The target is a carboxypeptidase regulatory-like domain-containing protein from Chitinophagaceae, possibly a single domain of it. Its binding site consists largely of loops, with a few strands alongside.

Target sequence: MKIDAMKIFISLAMMACLAMGCTKEDAAEESSTCSGSAGFTNIENKITVTQGIYGTISFTEGNCMPGPGPRDCRTCPVSRTVKIYRYTTNNNAIRANNYVANFYERFTTELVAETKSDANGFYQLTLPAGNYTMVVVENGLLYAAFGDGQGGIQPITVATGKAEVNFGITYKAAF

The starting design is a 77-residue minibinder: SLLDYTEYLEEEFRRFLENLLKQAGIPEETQKKAEEEYKKAVEEIKKSDKSEEEIEEDIHKAERKIYKKYIKPYVLQ

Modelled complex:
């Protein structure tokens, strides 16, 4: 009973607070803006790719660290240029700044495909089965957030068929 | 309102973890391990005879532990 009420509390808390005349505290309103998986669940009727990848490009910012008090962490879908390279390691990547790991001027590997996510963050690309590096263009540079722990940059593996591959831009978020 | 708030934090972190693991390309098997480990940790914390404040603090410690174990190794340095 309480668990079920709590699981939908974010949405109902805003309505309940209005009904009781309390302010829908700024934290509750902030948590409902662009946060959660709502943007990721609305892409199913857009998918036309049969071999390759599709998904959502998102931007996360704010204080996302676990801790007491209200969080100001939020994630929103965004429109960005998406570029797919052959699998790229640090040896094949030119950093924009030697002190910053997430931004690159260029890769020396082959650019295989390119598209742009829409206003809801949706993208899709036809890609043969294979191993690739996925990045987005952010501030005129190639951006990646994750690696494989072995020098690979934002690796993705494309098998036969289609697969969901989401991409999060996180450099303005604290973890 | 007491433990209801802790269940709210649990669901919020579960959704955050699910999205971030998918964005990092972490294998589904590892995602399931992370989610199961977090669920077990929270269940044990809720059984404790601690104050609300201590329970909330322990839940946040569990969140950071899961992030460090399953996400951080994949974050570019």
């Amino acid at each position: 009973m309480k668990i079920d009420a709590m699981k939908i509390f974010i949405s109902l808390a805003m309505m309940a607070c209005l009904a009781m005349g309390c302010t829908k505290e700024d934290a509750a309103e902030e948590s409902s803006t662009c946060s959660g998986s709502a943007g990721f669940t609305n892409i199913e009727n857009k998918i036309t790719v049969t071999q390759g990848i599709y998904g959502t490009i998102s931007f996360t910012e704010g204080n996302c660290m676990p801790g007491p008090g209200p969080r100001d962490c939020r994630t929103c879908p965004v429109s960005r240029t998406v570029k797919i390279y052959r699998y790229t390691t640090n040896n094949n990547a030119i950093r924009a700044n030697n002190y910053v790991a997430n931004f690159y001027e260029r890769f020396t590997t082959e650019l295989v495909a390119e598209t742009k996510s829409d206003a809801n963050g949706f993208y899709q690309l036809t890609l043969p089965a294979g191993n690739y590096t996925m990045v987005v263009v952010e501030n005129g540079l190639l951006y990646a957030a994750f690696g494989d722990g072995q020098g690979g940059i934002q690796p993705i593996t494309v098998a036969t068929g289609k697969a969901e591959v989401n991409f999060g831009i996180t450099y303005k978020a604290a973890f | 309102s007491l433990l209801d708030y802790t269940e709210y934090l649990e669901e919020e972190f579960r959704r955050f973890l699910e999205n971030l693991l998918k964005q990092a390309g972490i294998p589904e098997e590892t995602q399931k391990k992370a989610e199961e480990e977090y669920k077990k940790a929270v269940e044990e914390i809720k059984k404790s005879d601690k104050s609300e404040e201590e329970i909330e603090e322990d839940i946040h410690k569990a969140e950071r532990k899961i992030y460090k174990k399953y996400i951080k190794p994949y974050v570019l340095q």

At the outset, the binder's second helix lies against target Phe146, Asn166, Phe167 and Phe175. Its fourth helix meets Pro66, Gly67 and Phe175, and its C-terminal end runs along target Ala144 to Asp148. Every structure and outcome here is predicted by computer, and none has been measured. Each step mutates the binder and is compared with the best design so far.

Step 1. Do Glu10→Asn and Gln23→Asn do anything to predicted binding?

Result: Yes, they strengthen it, and both are kept. Loop residue Glu10 has no steady partner, whereas Asn10 grazes target Cys64, Met65 and Arg71. In helix 2, Gln23 rests against target Asn166 and Phe167, while the shorter Asn23 hydrogen-bonds to the Asn166 backbone. The binder also shifts, bringing its Glu12, Phe13 and Leu76 against target Cys73, Pro66 and Asn102, respectively. Either mutation could be responsible.

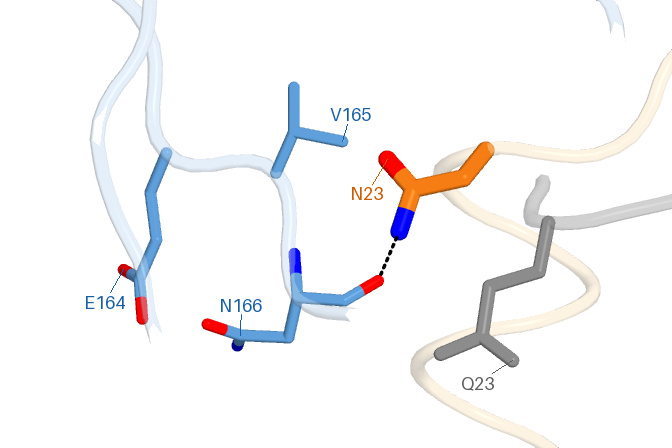
Gln23→Asn near target Glu164, Val165 and Asn166, with the old side chain gray, the new one orange and target residues blue. The close-ups each come from a single predicted structure, whose polar contacts are dashed; the description keeps to bonds found in a majority of the models.

Step 2. Does the Leu20→Val variant enhance predicted binding to the target?

Result: No, it reduces it. Leu20, in helix 2, sits against target Phe146, and the variant cannot be placed reliably. Valine is also hydrophobic, but its shorter, branched shape may suit the ring less well.

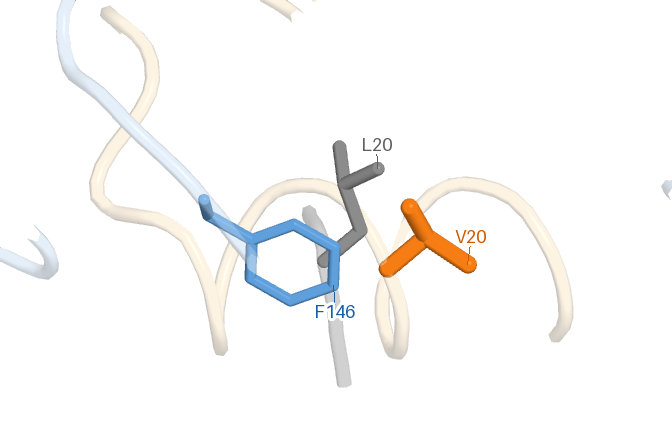
Leu20→Val beside target Phe146.

Step 3. Judge the variant with Glu12→Ile and Arg64→Leu: does modelled binding drop?

Result: Yes, it drops sharply. Binder Glu12 in helix 2 contacts target Cys73, and binder Arg64 in helix 4 contacts Pro66. With both charged side chains made hydrophobic, no dependable pose emerges, and the loss cannot be assigned to either one.

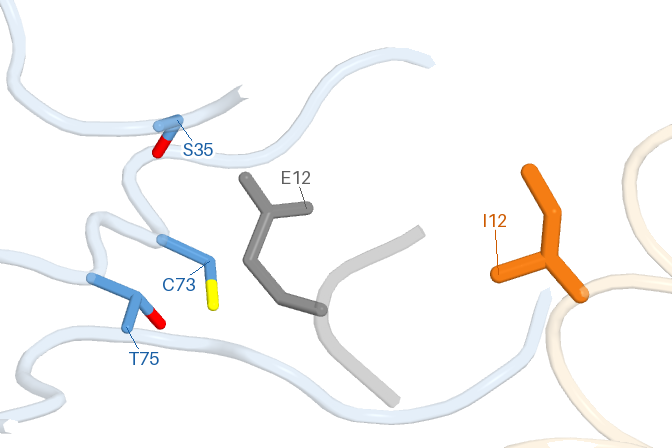
Glu12→Ile near target Ser35, Cys73 and Thr75.

Step 4. Does Tyr74→Glu improve the modelled fit at the interface?

Result: No, predicted binding is far worse. Tyr74, at the end of helix 4, lies against target Asp148 and Gly149 and shares a backbone hydrogen bond with Gly147. The variant's placement is uncertain, but losing a broad ring and putting a negative charge near Asp148 are plausible causes.

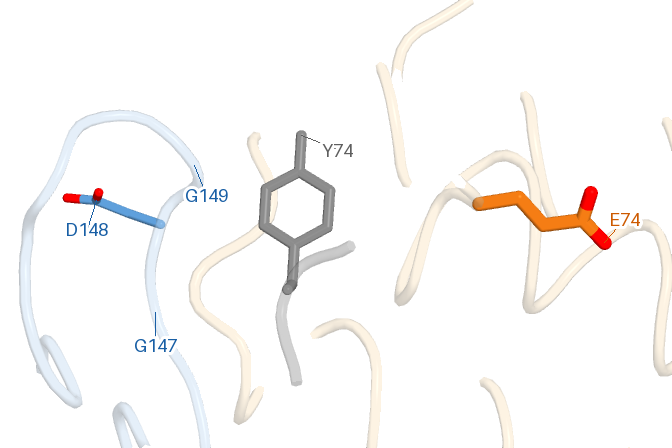
Tyr74→Glu beside target Gly147, Asp148 and Gly149.

Step 5. How does Leu9→Ile change predicted affinity?

Result: It probably leaves it unchanged, and leucine stays. This loop residue only brushes target Pro66, and isoleucine has no consistent contact, so there seems to be little to lose.

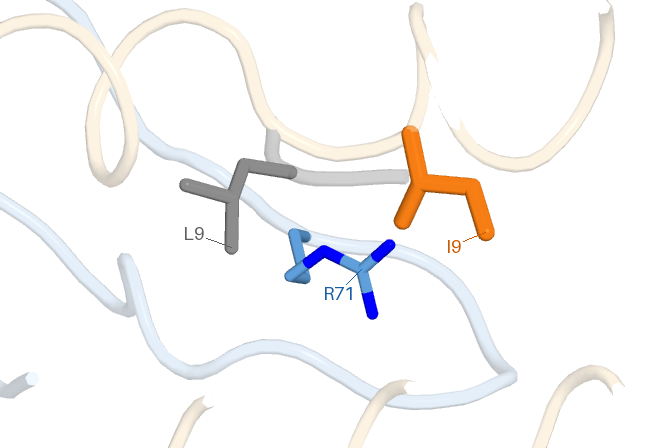
Leu9→Ile near target Arg71.

Step 6. Do Phe16→Pro and Leu20→Ile have any effect on predicted binding?

Result: Yes, they weaken it. Phe16, in helix 2, nestles against target Phe146, Thr170 and Phe175, whereas proline just grazes Cys73. Ile20 keeps the contact with Phe146 and adds Phe175. The binder shifts, separating its Glu12 from Cys73 and its Leu76 from Asn102, and breaking the backbone hydrogen bond from its Gln77 to target Ala101. Proline is the likelier cause, since it removes a ring and tends to disrupt helices, but it is not tested alone.

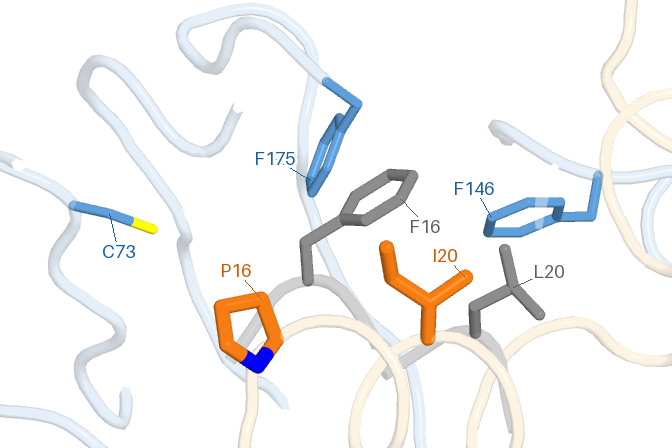
Phe16→Pro and Leu20→Ile with target Cys73, Phe146 and Phe175.

Step 7. Does the variant with Asn10→Ser and Phe16→Pro enhance modelled binding?

Result: No, it reduces it. Ser10 gives up asparagine's light contacts, and Pro16 only skims target Cys64, Arg71 and Cys73. In the shifted pose, binder Leu20 reaches Phe175 and Gln77 hydrogen-bonds to Arg95, but contacts with Cys73, Gly149 and Asn102 are lost elsewhere. A second decline with Pro16 suggests that the phenylalanine matters.

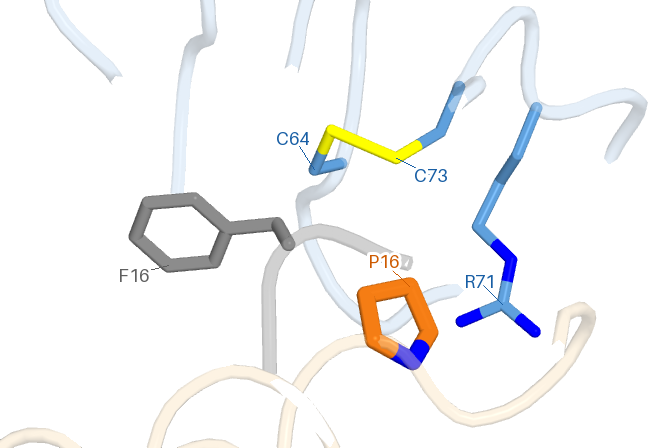
Phe16→Pro near target Cys64, Arg71 and Cys73.

Step 8. Judge the variant with Glu12→Tyr and Glu63→Asp: does predicted binding drop?

Result: Yes, it drops. Binder Glu12 lies against target Cys73, while Glu63 in helix 4 has only a faint contact with Pro66. The variant has no reliable pose. A bulky ring may fit poorly at position 12, though the shorter acid at 63 could also contribute.

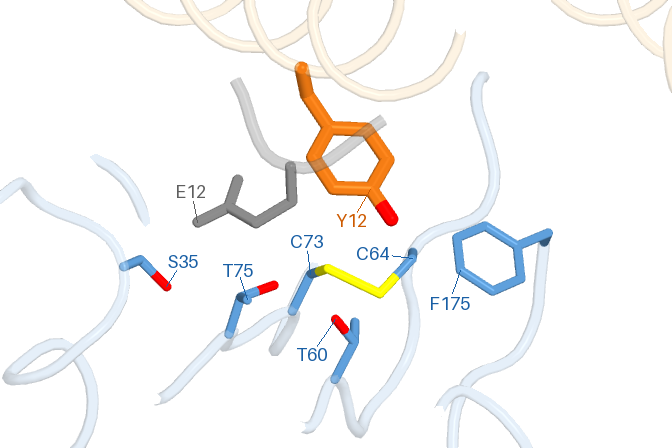
Glu12→Tyr among target Ser35, Thr60, Cys64, Cys73, Thr75 and Phe175.

Step 9. Do His60→Phe and Tyr74→His improve modelled complementarity?

Result: No, predicted binding worsens. In helix 4, Phe60 keeps histidine's contacts with target Gly67 and Pro68 and adds Pro66. His74 retains the backbone bond to Gly147 and makes another hydrogen bond to it, but no longer covers Asp148 and Gly149. The binder shifts, gaining Arg71 through its Leu9 while losing Cys73, Asn102 and the bond to Ala101. The smaller ring at 74 may be responsible, although the mutations are not separated.

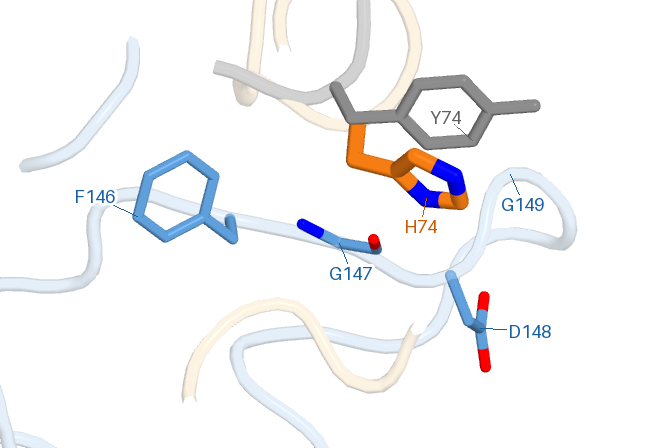
Tyr74→His beside target Phe146, Gly147, Asp148 and Gly149.

Step 10. How does Tyr74→Phe change predicted affinity?

Result: It probably lowers it. Phenylalanine could in principle make the same backbone bond and ring contacts, yet the variant finds no convincing pose. Tyrosine's hydroxyl therefore seems to matter, though the contacts do not show why.

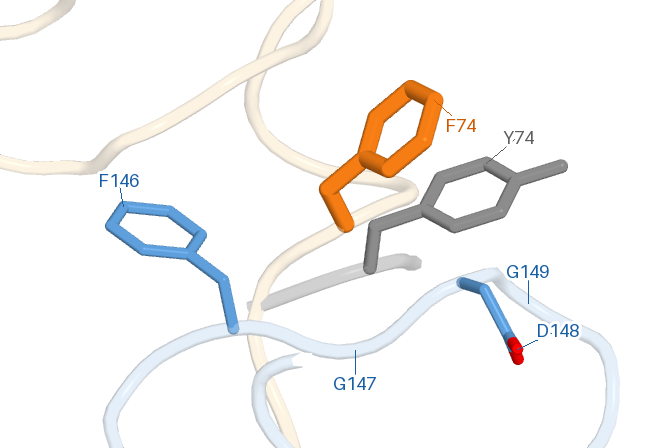
Tyr74→Phe beside target Phe146, Gly147, Asp148 and Gly149.

Step 11. Do Glu11→Pro and Asn23→Val do anything to modelled binding?

Result: Yes, they strengthen it, and both are carried forward. Glu11 lightly touches target Gly36 and Ser37, while Pro11 has no steady partner. It sits at the start of helix 2, where proline is usually tolerated. Val23 trades the hydrogen bond to Asn166 for nonpolar contact with target Phe146 and Pro155, as binder Ala24 leaves Phe146. Either the new packing or a stiffer helix start could explain the gain.

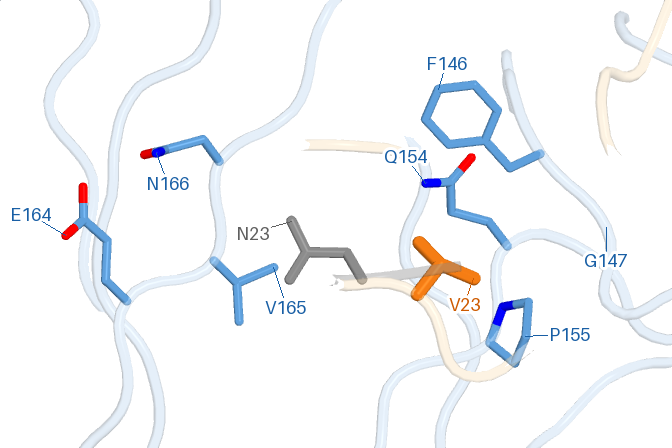
Asn23→Val near target Phe146, Gln154, Pro155 and Asn166.

Step 12. With Pro11 and Val23 in place, does Leu20→Val enhance predicted binding?

Result: No, it reduces it again. Valine still meets target Phe146, but binder Asn19 loses Asn166 and Val23 loses Pro155. Position 20 appears to influence how its neighbours in the helix sit on the target.

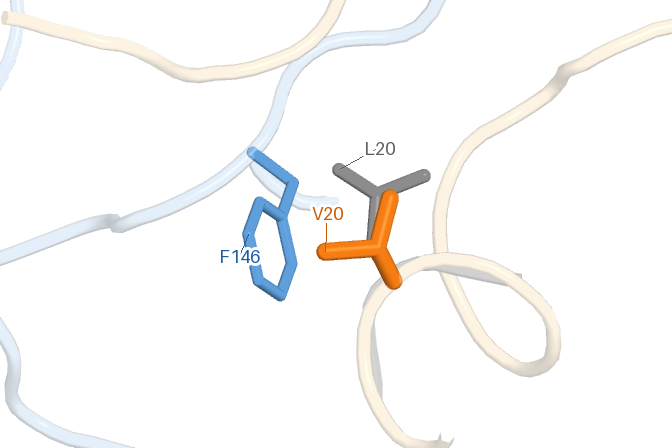
Leu20→Val beside target Phe146.

Step 13. Judge the Leu20→Tyr variant: does computed binding drop?

Result: Yes, it drops. Tyrosine also contacts target Phe146, and binder Ala24 regains that ring. However, Asn19 loses both Phe146 and Asn166, and Val23 moves from Pro155 to Asn166. With smaller and larger replacements both faring worse, leucine's size and shape seem to suit this spot.

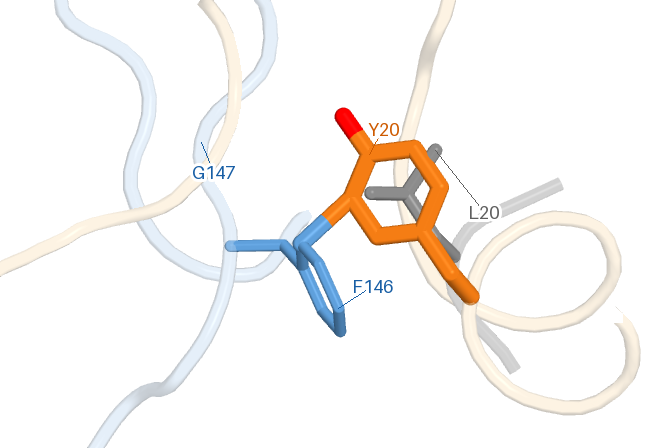
Leu20→Tyr beside target Phe146 and Gly147.

Step 14. Do Glu12→Phe and Glu35→Phe improve the modelled fit with the target?

Result: No, predicted binding is much worse. Binder Glu12 by now hydrogen-bonds to target Ser35 and lies against Thr60, Cys73 and Arg74, while Glu35 in helix 3 has no regular target contact. The variant cannot be positioned with confidence. Phenylalanine cannot make the bond to Ser35, which may explain the loss, though a second mutation accompanies every replacement of Glu12.

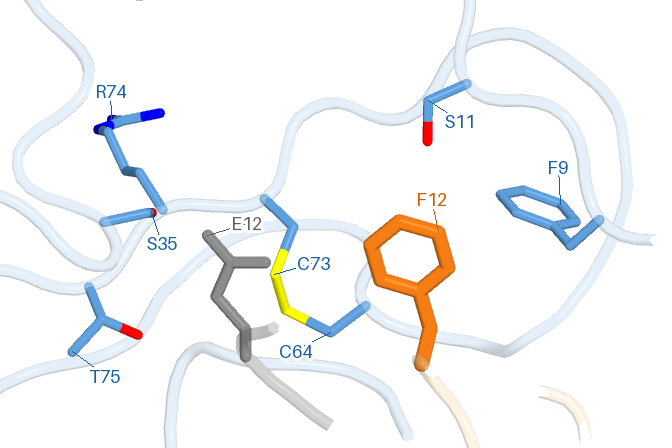
Glu12→Phe near target Ser35, Cys64, Cys73, Arg74 and Thr75.

Step 15. How do Phe16→Arg and Val75→Ala change predicted affinity?

Result: They probably lower it greatly. Binder Phe16 and Val75, the latter in the C-terminal loop, both press on target Phe146, and Phe16 also meets Thr170 and Phe175. No trustworthy pose remains. One mutation brings a charge to an aromatic patch and the other shrinks a side chain covering it, so both may hurt.

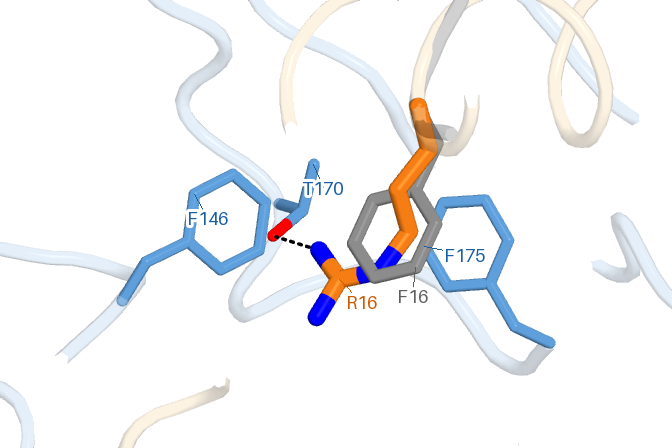
Phe16→Arg among target Phe146, Thr170 and Phe175.

Step 16. Does Arg15→Lys do anything to predicted binding?

Result: Yes, it weakens it. Arg15, in helix 2, rests on target Phe40. Lysine leaves that ring and only grazes Asn166 as the binder shifts. Keeping the positive charge is apparently not enough to keep the fit.

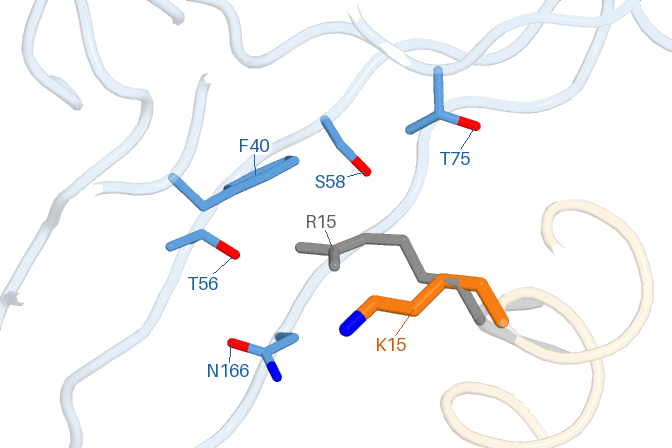
Arg15→Lys near target Phe40, Thr56, Ser58, Thr75 and Asn166.

Step 17. Does the Arg15→Leu variant enhance predicted binding?

Result: Yes, by a large margin, and it is kept. Where arginine rests on target Phe40, leucine makes only light contact with Phe40, Ser58 and Thr75, which hardly explains so large a gain. A compact, uncharged side chain that favors helices may suit this spot better than either long, charged one.

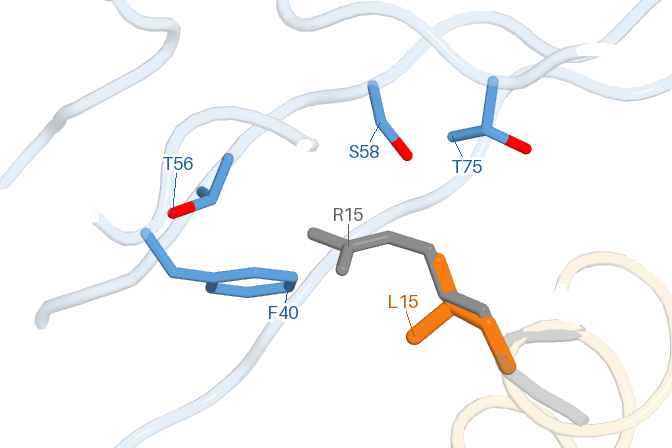
Arg15→Leu near target Phe40, Thr56, Ser58 and Thr75.

The best design overall comes from step 17 and differs from the start by Glu10→Asn, Glu11→Pro, Arg15→Leu and Gln23→Val. It is predicted to bind far better than the starting design, with a confidently modelled interface.

Final sequence: SLLDYTEYLNPEFRLFLENLLKVAGIPEETQKKAEEEYKKAVEEIKKSDKSEEEIEEDIHKAERKIYKKYIKPYVLQ

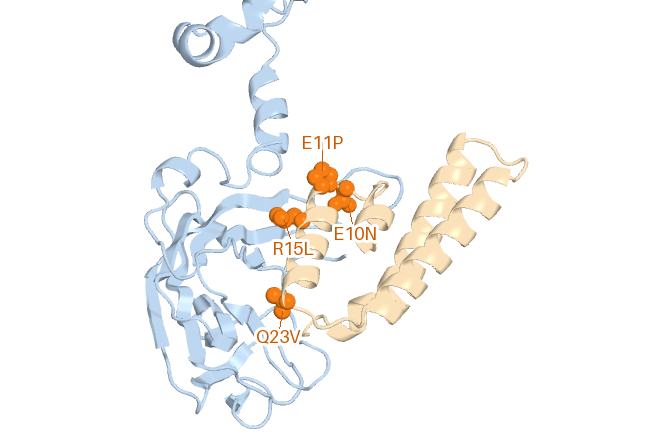
The final complex, with the target pale blue, the binder pale orange and side chains that differ from the start as orange spheres.

The predictions favor a binder that covers target Phe146 and Phe175 with hydrophobic side chains. Binder Phe16 spans both rings, Leu20, Val23, Val75 and Leu76 gather around Phe146, and Phe13 and Tyr67 meet Phe175. Among single mutations, the clearest preferences are for leucine at 15, leucine at 20 and tyrosine at 74.

Polar contacts surround this patch. In the final model, binder Glu12 hydrogen-bonds to target Ser35 and forms a salt bridge with Arg71, while Asn10 and Lys22 bond to the backbones of Cys64 and Glu164. Binder Tyr74, Leu76 and Gln77 pair through their backbones with target Gly147, Ala145 and Ala101, and helix 4 rests on Pro66.

The predictions disfavor lysine at 15, valine or tyrosine at 20, and glutamate or even phenylalanine at 74. On the less direct evidence of paired mutations, they also favor keeping glutamate at 12 over hydrophobic or aromatic replacements, and keeping proline and arginine out of position 16.